The target was a sarcosine oxidase gamma subunit family protein from Rhodobacterales.

Target sequence: MAEYRLTSEEFLNGYQAQFGPISLREISDICMVSMAVPLAEEQAVQKALKAGFGIDMPDIGQSQCAAPLDSRVLRMGLDQMFVLFPRAQNIGRAEQQIKTLMKSAVYTTDQSHNWVGLEISGPGCRSALERICPIDLHPERFAIDAVARTQMEHLGTIILCVDHETYWLFSASSSAKSFLHALETSIHNVQ

Starting minibinder sequence: SEELRRMKEQEMEELRQEYDSRKADIMEIFRAGDPAEGQKQLDELDEYALMKVLAIQEKYRALQ

This is the structural model for those sequences.
């Protein structure tokens, strides 16, 4: 009867706000699973990604959408990837779905409870992000599908460009309110 | 289309209910003290569920 996972990952109560042209909302309908690449097994993982997700392994700092599960595979480091996919596509254990699709070529961990997600979008959102983030987000340097680990106001953050002037941001769920406050403050400072 | 989205959601919900019912049966195997058999059947159920999710996804992609 007792369940440790939440049926909804709403660390900010489904926050949504509009600041002129800039929209900020909590992302609560996504499963997140980490994939750890075993030592010296990159070729096996590339083969498994191609077979299971129909994609090549993304370069470090890139992500790639994949048709299975309507997913996106993020590569943030040599041996670490995340898979994001809609919660509506998850039946059973999210990490086991990914492990099965990868034919057990990677170690999987459900990360959905560890990260709070925010989507920021609209004209001016890049300027707001650049005030509190050291990454150059100009489209020539950080294009659609680019992903990076960085800091925003001393909070460890994953930043992902999902579309034109649209970014997904993830930080530790234990810091959800501070993370939101940092973004709200920066948005106000560019208005 | 909105109708296709609703039909897909219904099939997913039916699969979720099937999964939950079969998982409950498997938990009785763990409770009866046979964790090796329980784990085997749970792994098989998860593989079945993934296969069905992908089949539902493909069905509704083909109808677009």

All structures and the effects of all edits were inferred from computational predictions, and none was measured.

The first design changed binder Leu42 to His and Asp43 to Lys, and it ranked far below the starting sequence, its parent. Neither original residue, both on the second helix, had held a steady contact with the target, yet the edited binder could not be placed with confidence. A positive charge near target Arg93 may have been unwelcome, or losing the leucine may have disturbed the binder's own packing. Both edits were dropped.

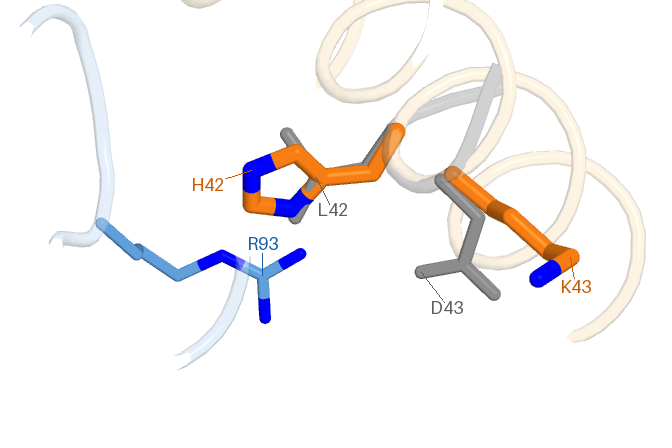
Leu42 to His and Asp43 to Lys are overlaid on the parent's pose near target Arg93, with old side chains in gray, new ones in orange and the target in blue. Each close-up shows one of several predicted models, with close polar atoms joined by dashes; a bond that most other predictions lack is treated as absent in the text.

Changing Leu50 to Phe and Gln57 to Thr was predicted to destabilize the complex severely. In the parent, Leu50 had rested against target Thr100 and Leu101, while Gln57 had hydrogen-bonded to target Asp70 and the backbone of Ala67 and Leu69. No reliable pose remained. A bulky ring might have crowded the first site and a short threonine failed to span the second, but their effects could not be separated, and the parent stood.

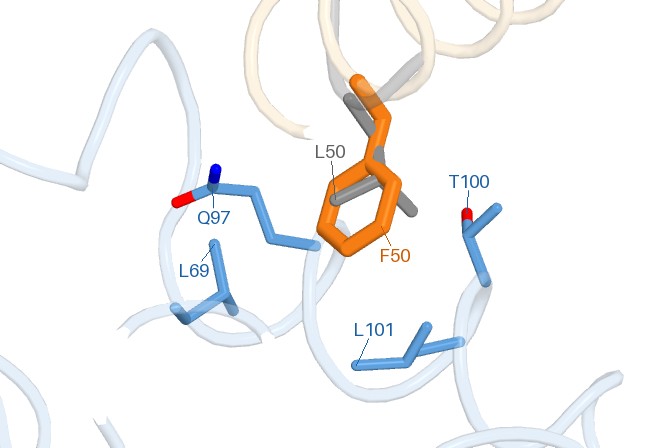
Leu50 to Phe is overlaid on the parent's pose beside target Leu69, Gln97, Thr100 and Leu101.

With Ala32 to Gly and Glu58 to Lys, the binder was predicted to bind far better, and this design became the parent. Neither position touched the target steadily before or after. Nearby, however, binder Arg61 gained packing and a backbone hydrogen bond with target Ala67, while binder Gln57 exchanged its bond to that backbone for one to target Gln89. Reversing the charge at position 58 may have helped this end of the helix settle against the target loop bearing Asp70, although the design did not isolate either edit.

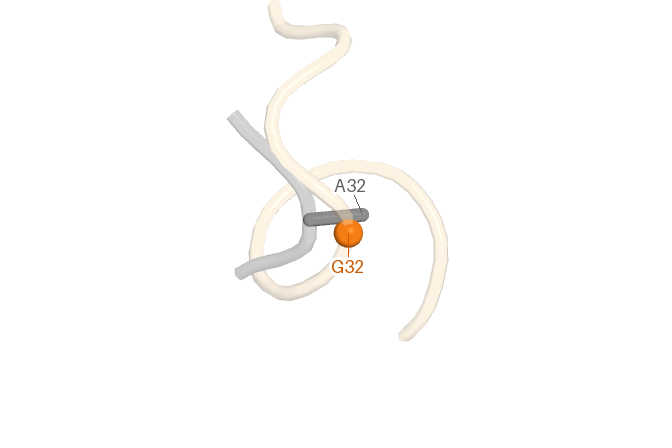
Ala32 to Gly is shown, with no target residue close enough to be drawn.

Lys23 to Glu, on the first helix, ranked higher and was carried into the new parent. The lysine had only grazed target Glu3, and the glutamate found no lasting partner. Elsewhere, a salt bridge between binder Asp43 and target Arg93 disappeared, as did the contact of binder Leu50 with target Gln97. These changes did not explain the gain.

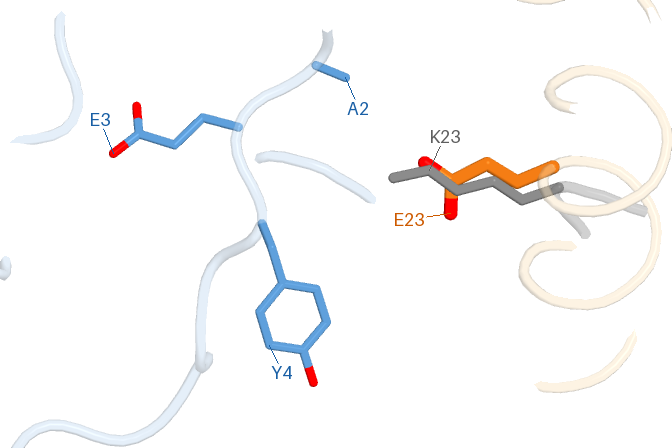
Lys23 to Glu is shown near target Ala2, Glu3 and Tyr4.

Leu54 to Asp made the binder far less likely to bind, by the model, and was discarded. The leucine, on the second helix, had covered Pro68 and Leu69 of a target loop, and with aspartate the pose became uncertain. Those nonpolar side chains offered nothing to replace the water that a carboxylate sheds on burial, so the edit probably exchanged a favorable hydrophobic contact for a costly one.

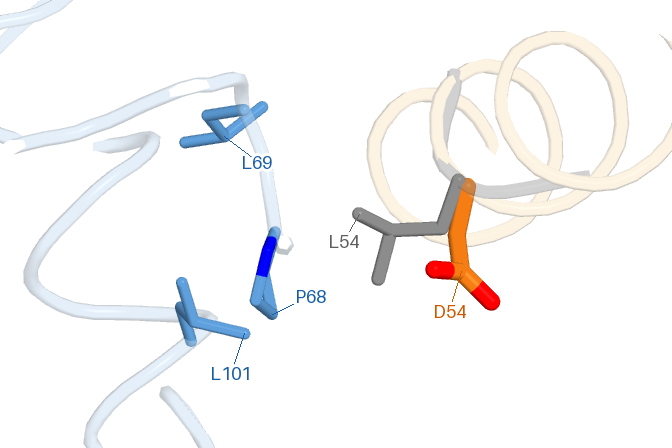
Leu54 to Asp is overlaid on the parent's pose beside target Pro68, Leu69 and Leu101.

The design carrying Arg16 to Tyr was predicted to bind worse than the parent. From the first helix, the arginine had lain against target Ile91 and hydrogen-bonded to the backbone of target Asn90. Tyrosine kept the Ile91 contact and added one with target Glu3, but lacked the hydrogen bond. Extra packing was apparently no substitute for a flexible, positively charged side chain, and arginine was retained.

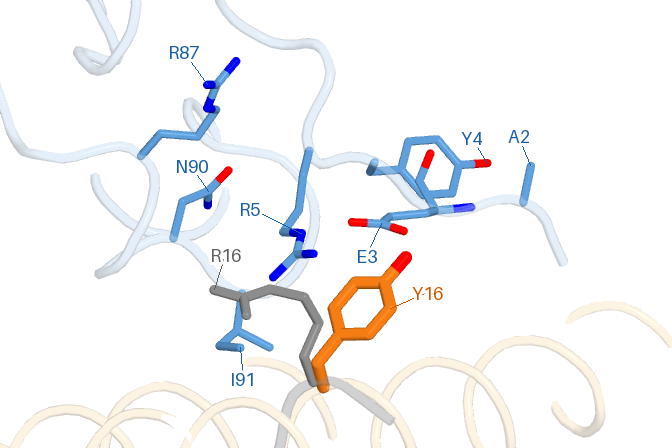
Arg16 to Tyr is shown among target residues including Glu3, Arg87, Asn90 and Ile91.

Asp46 to Ser together with Gln57 to Asn left the ranking about where it was, and neither was adopted. Where the aspartate had leaned on target Gln96, serine only brushed Gln96 and Thr100. The glutamine had packed against target Leu69 and Gln89 and bonded to Asp70 and the Leu69 backbone, whereas the shorter asparagine bonded to Gln89. The parent's exact hydrogen-bond pattern thus seemed dispensable, perhaps because another amide could find another partner.

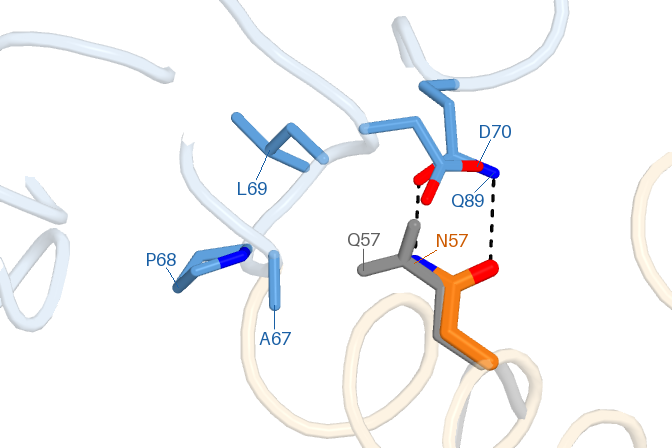
Gln57 to Asn is shown with target Ala67, Pro68, Leu69, Asp70 and Gln89.

Leu50 to His, made alone, ranked far lower and was rejected. Histidine held neither target Thr100 nor Leu101, and the binder shifted. In the new pose, binder Asp46 parted from target Gln96, binder Leu54 from target Pro68, and binder Gln57 from target Asp70. The spread of these losses along the second helix suggested that leucine anchored it, filling a site poorly suited to a flat, polar ring.

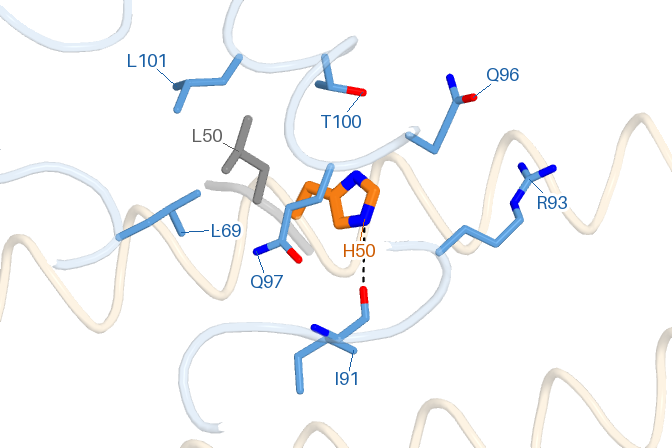
Leu50 to His is shown among target residues including Leu69, Gln96, Gln97, Thr100 and Leu101.

Gln39 to Glu had no appreciable effect on predicted binding, so the parent was kept. The glutamine had lacked a steady partner, while the glutamate formed a salt bridge with target Arg93, as did binder Asp43. Binder Leu50 also gained contact with target Leu69 and Gln97, though binder Gln57 lost its packing on target Gln89. The new ion pairs may have done little more than repay the cost of drawing their charges out of water.

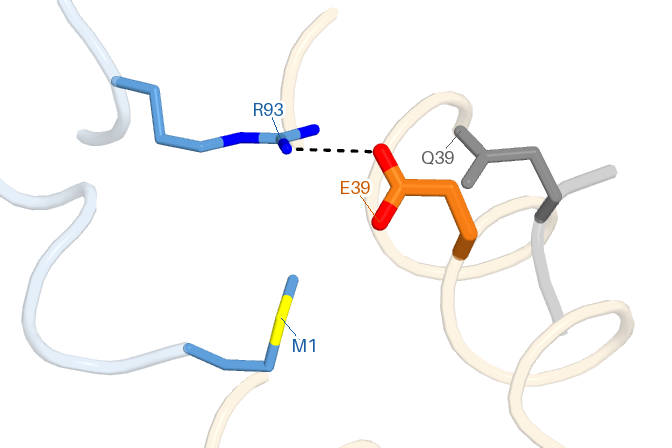
Gln39 to Glu is shown with target Met1 and Arg93.

Combining Arg16 to Leu with Val53 to Ser was predicted to destabilize the complex greatly, and the pair was set aside. The original residues had met target Ile91 from different helices. Leucine preserved that contact but lost the charge and the bond to the target's Asn90 backbone, while serine left Ile91 and only skimmed target Leu69 and Gln89. Contacts gained elsewhere did not compensate. Thinner nonpolar cover around Ile91 was a plausible cause, though either edit could have contributed.

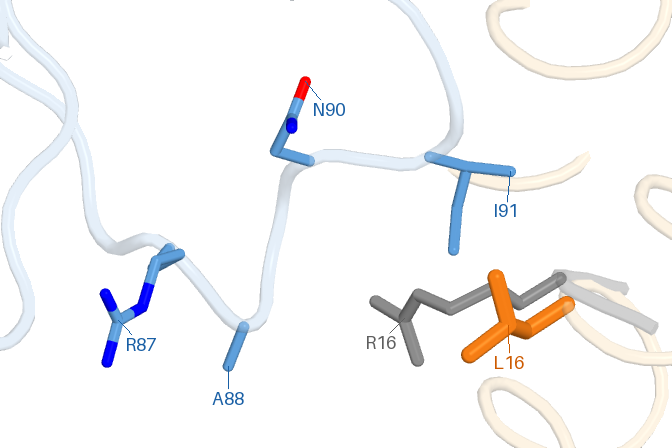
Arg16 to Leu is shown with target Arg87, Ala88, Asn90 and Ile91.

Arg16 to Lys ranked about level with the parent and did not replace it. Lysine made only glancing contact with target Ile91 and no hydrogen bond to target Asn90. Loss of that bond was therefore unlikely to explain the tyrosine and leucine designs by itself. What arginine and lysine shared, a positive charge on a long, flexible chain, fitted the results better.

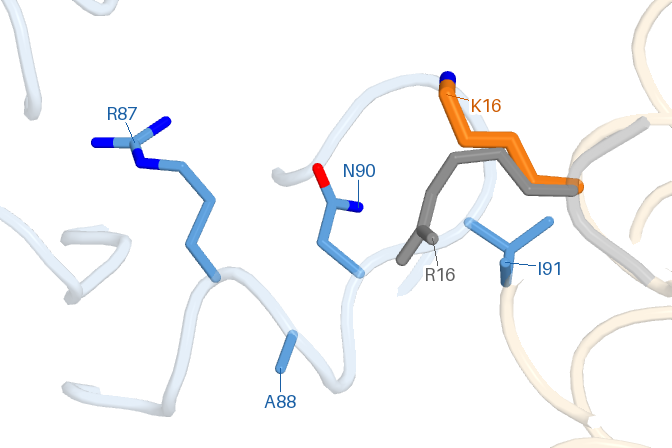
Arg16 to Lys is shown with target Arg87, Ala88, Asn90 and Ile91.

After Asp46 to Gln, the binder was about as likely to bind as before, by the model, and the parent again stood. Glutamine lay against target Gln96 as aspartate had, although binder Gln57 slipped off target Gln89. Together with the earlier serine, this suggested that position 46 needed neither a negative charge nor a particular length.

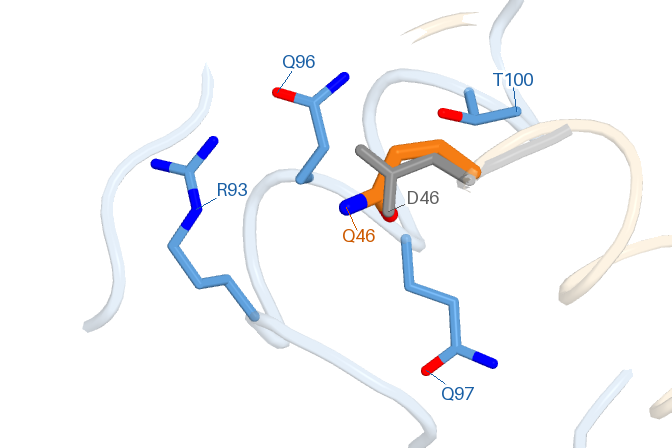
Asp46 to Gln is shown with target Arg93, Gln96, Gln97 and Thr100.

Ala49 to Phe with Leu50 to Tyr was predicted to bind far worse, and neither edit survived. The alanine had sat against target Ile91 and the leucine against target Thr100 and Leu101. With aromatic rings at both positions, no trustworthy arrangement of the complex emerged. Crowding seemed likely and agreed with the other rings tried at position 50, but the effect of Phe49 alone remained unknown.

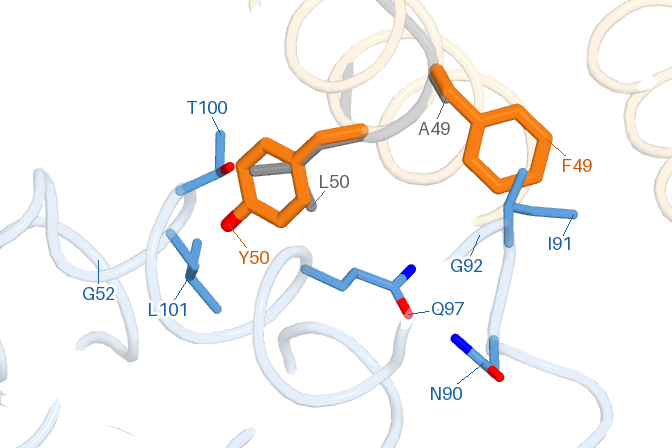
Ala49 to Phe and Leu50 to Tyr are overlaid on the parent's pose near target residues including Ile91, Gly92, Thr100 and Leu101.

Glu9 to Gln, paired with the reversion of Gly32 to Ala, made no clear difference to the ranking and was not taken up. Neither first-helix position engaged the target steadily in either form. Since alanine could return without evident cost, the earlier gain more probably came from Glu58 to Lys, provided that the edit at position 9 had not masked a loss.

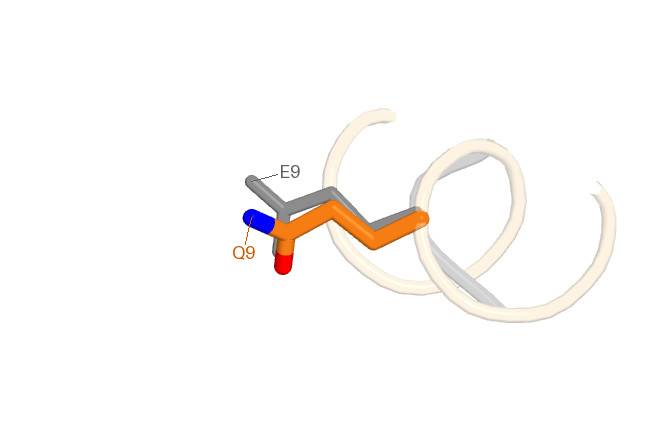
Glu9 to Gln is shown, with no target residue close enough to be drawn.

The design with Gln57 to Thr and Arg61 to Lys ranked lower, leaving the parent in place. Threonine hydrogen-bonded to target Gln89 instead of Asp70 and the Leu69 backbone. Lysine kept the arginine's salt bridge to target Asp70 but lost its packing and backbone bond at target Ala67. Charge pairing alone was apparently not enough once both positions had released the loop's backbone, though neither edit was tested separately.

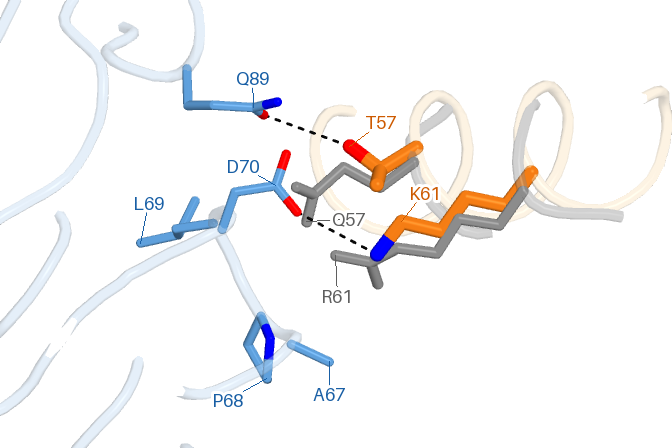
Gln57 to Thr and Arg61 to Lys are shown with target Ala67, Pro68, Leu69, Asp70 and Gln89.

Tyr19 to Thr and Leu50 to Tyr made binding far less likely, by the model, and both were abandoned. Binder Tyr19 had covered target Ile91 and Gly92, and binder Leu50 had fitted against target Thr100 and Leu101. The edited binder had no dependable pose, so the cause could only be inferred: a gap at the first site, excess bulk at the second, or both.

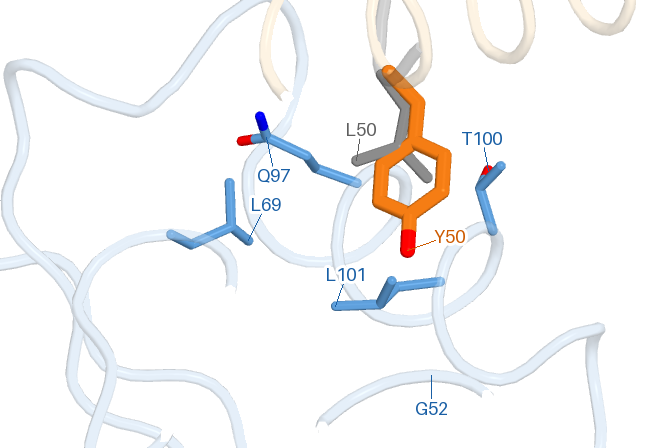
Leu50 to Tyr is overlaid on the parent's pose near target residues including Leu69, Gln97, Thr100 and Leu101.

Met12 to Ser was predicted to destabilize the complex, and methionine stayed. Its long side chain had stretched from the first helix across target Gln89 and Ile91, whereas serine scarcely reached Ile91. A small hydroxyl-bearing residue presumably left this part of the loop less well covered.

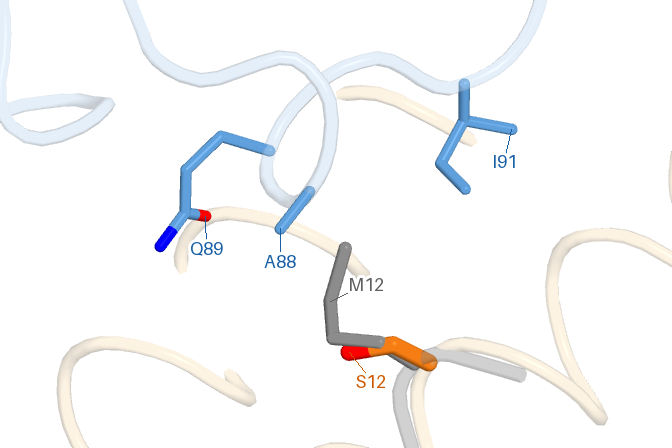
Met12 to Ser is shown with target Ala88, Gln89 and Ile91.

Tyr19 to Met ranked far below the parent. Methionine still met target Ile91 but no longer covered Gly92, and binder Gln57 traded its packing on target Gln89 for a bond to the target's Ala67 backbone. Hydrophobicity alone seemed insufficient here. Having no side chain, the glycine probably exposed a stretch of backbone that a flat ring could cover better than a slender chain.

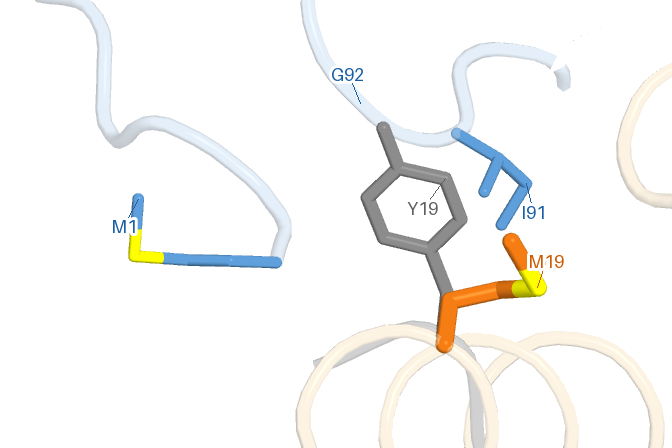
Tyr19 to Met is shown with target Met1, Ile91 and Gly92.

The best design overall carried Lys23 to Glu, Ala32 to Gly and Glu58 to Lys. It ranked far above the start, and its interface was predicted with confidence.

Final minibinder sequence: SEELRRMKEQEMEELRQEYDSREADIMEIFRGGDPAEGQKQLDELDEYALMKVLAIQKKYRALQ

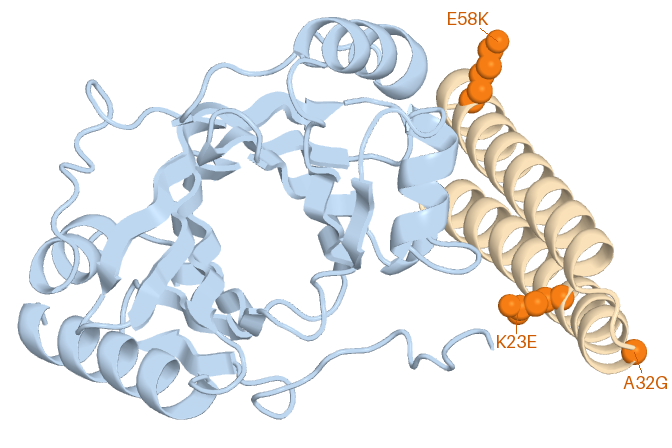
The final complex is shown with the target in pale blue, the binder in pale orange and the side chains that differ from the start as orange spheres.

The predictions favored a binder that enclosed target Ile91 with Met12, Leu15, Arg16, Tyr19, Ala49 and Val53. Within that group they preferred a long nonpolar chain at 12, a flexible positive residue at 16 and an aromatic ring at 19, with paired edits giving weaker support for small nonpolar residues at 49 and 53. They also favored leucine at 50 against target Thr100 and Leu101, and at 54 against target Pro68 and Leu69. At the polar edge, an amide at 57 and arginine at 61 suited the target surface around Ala67, Asp70 and Gln89. Outside the contact surface, glutamate at 23 and probably lysine at 58 helped, whereas varying position 46 or adding salt bridges to target Arg93 changed little. What the predictions most disfavored was a ring at 50, a negative charge at 54 or the loss of the ring at 19.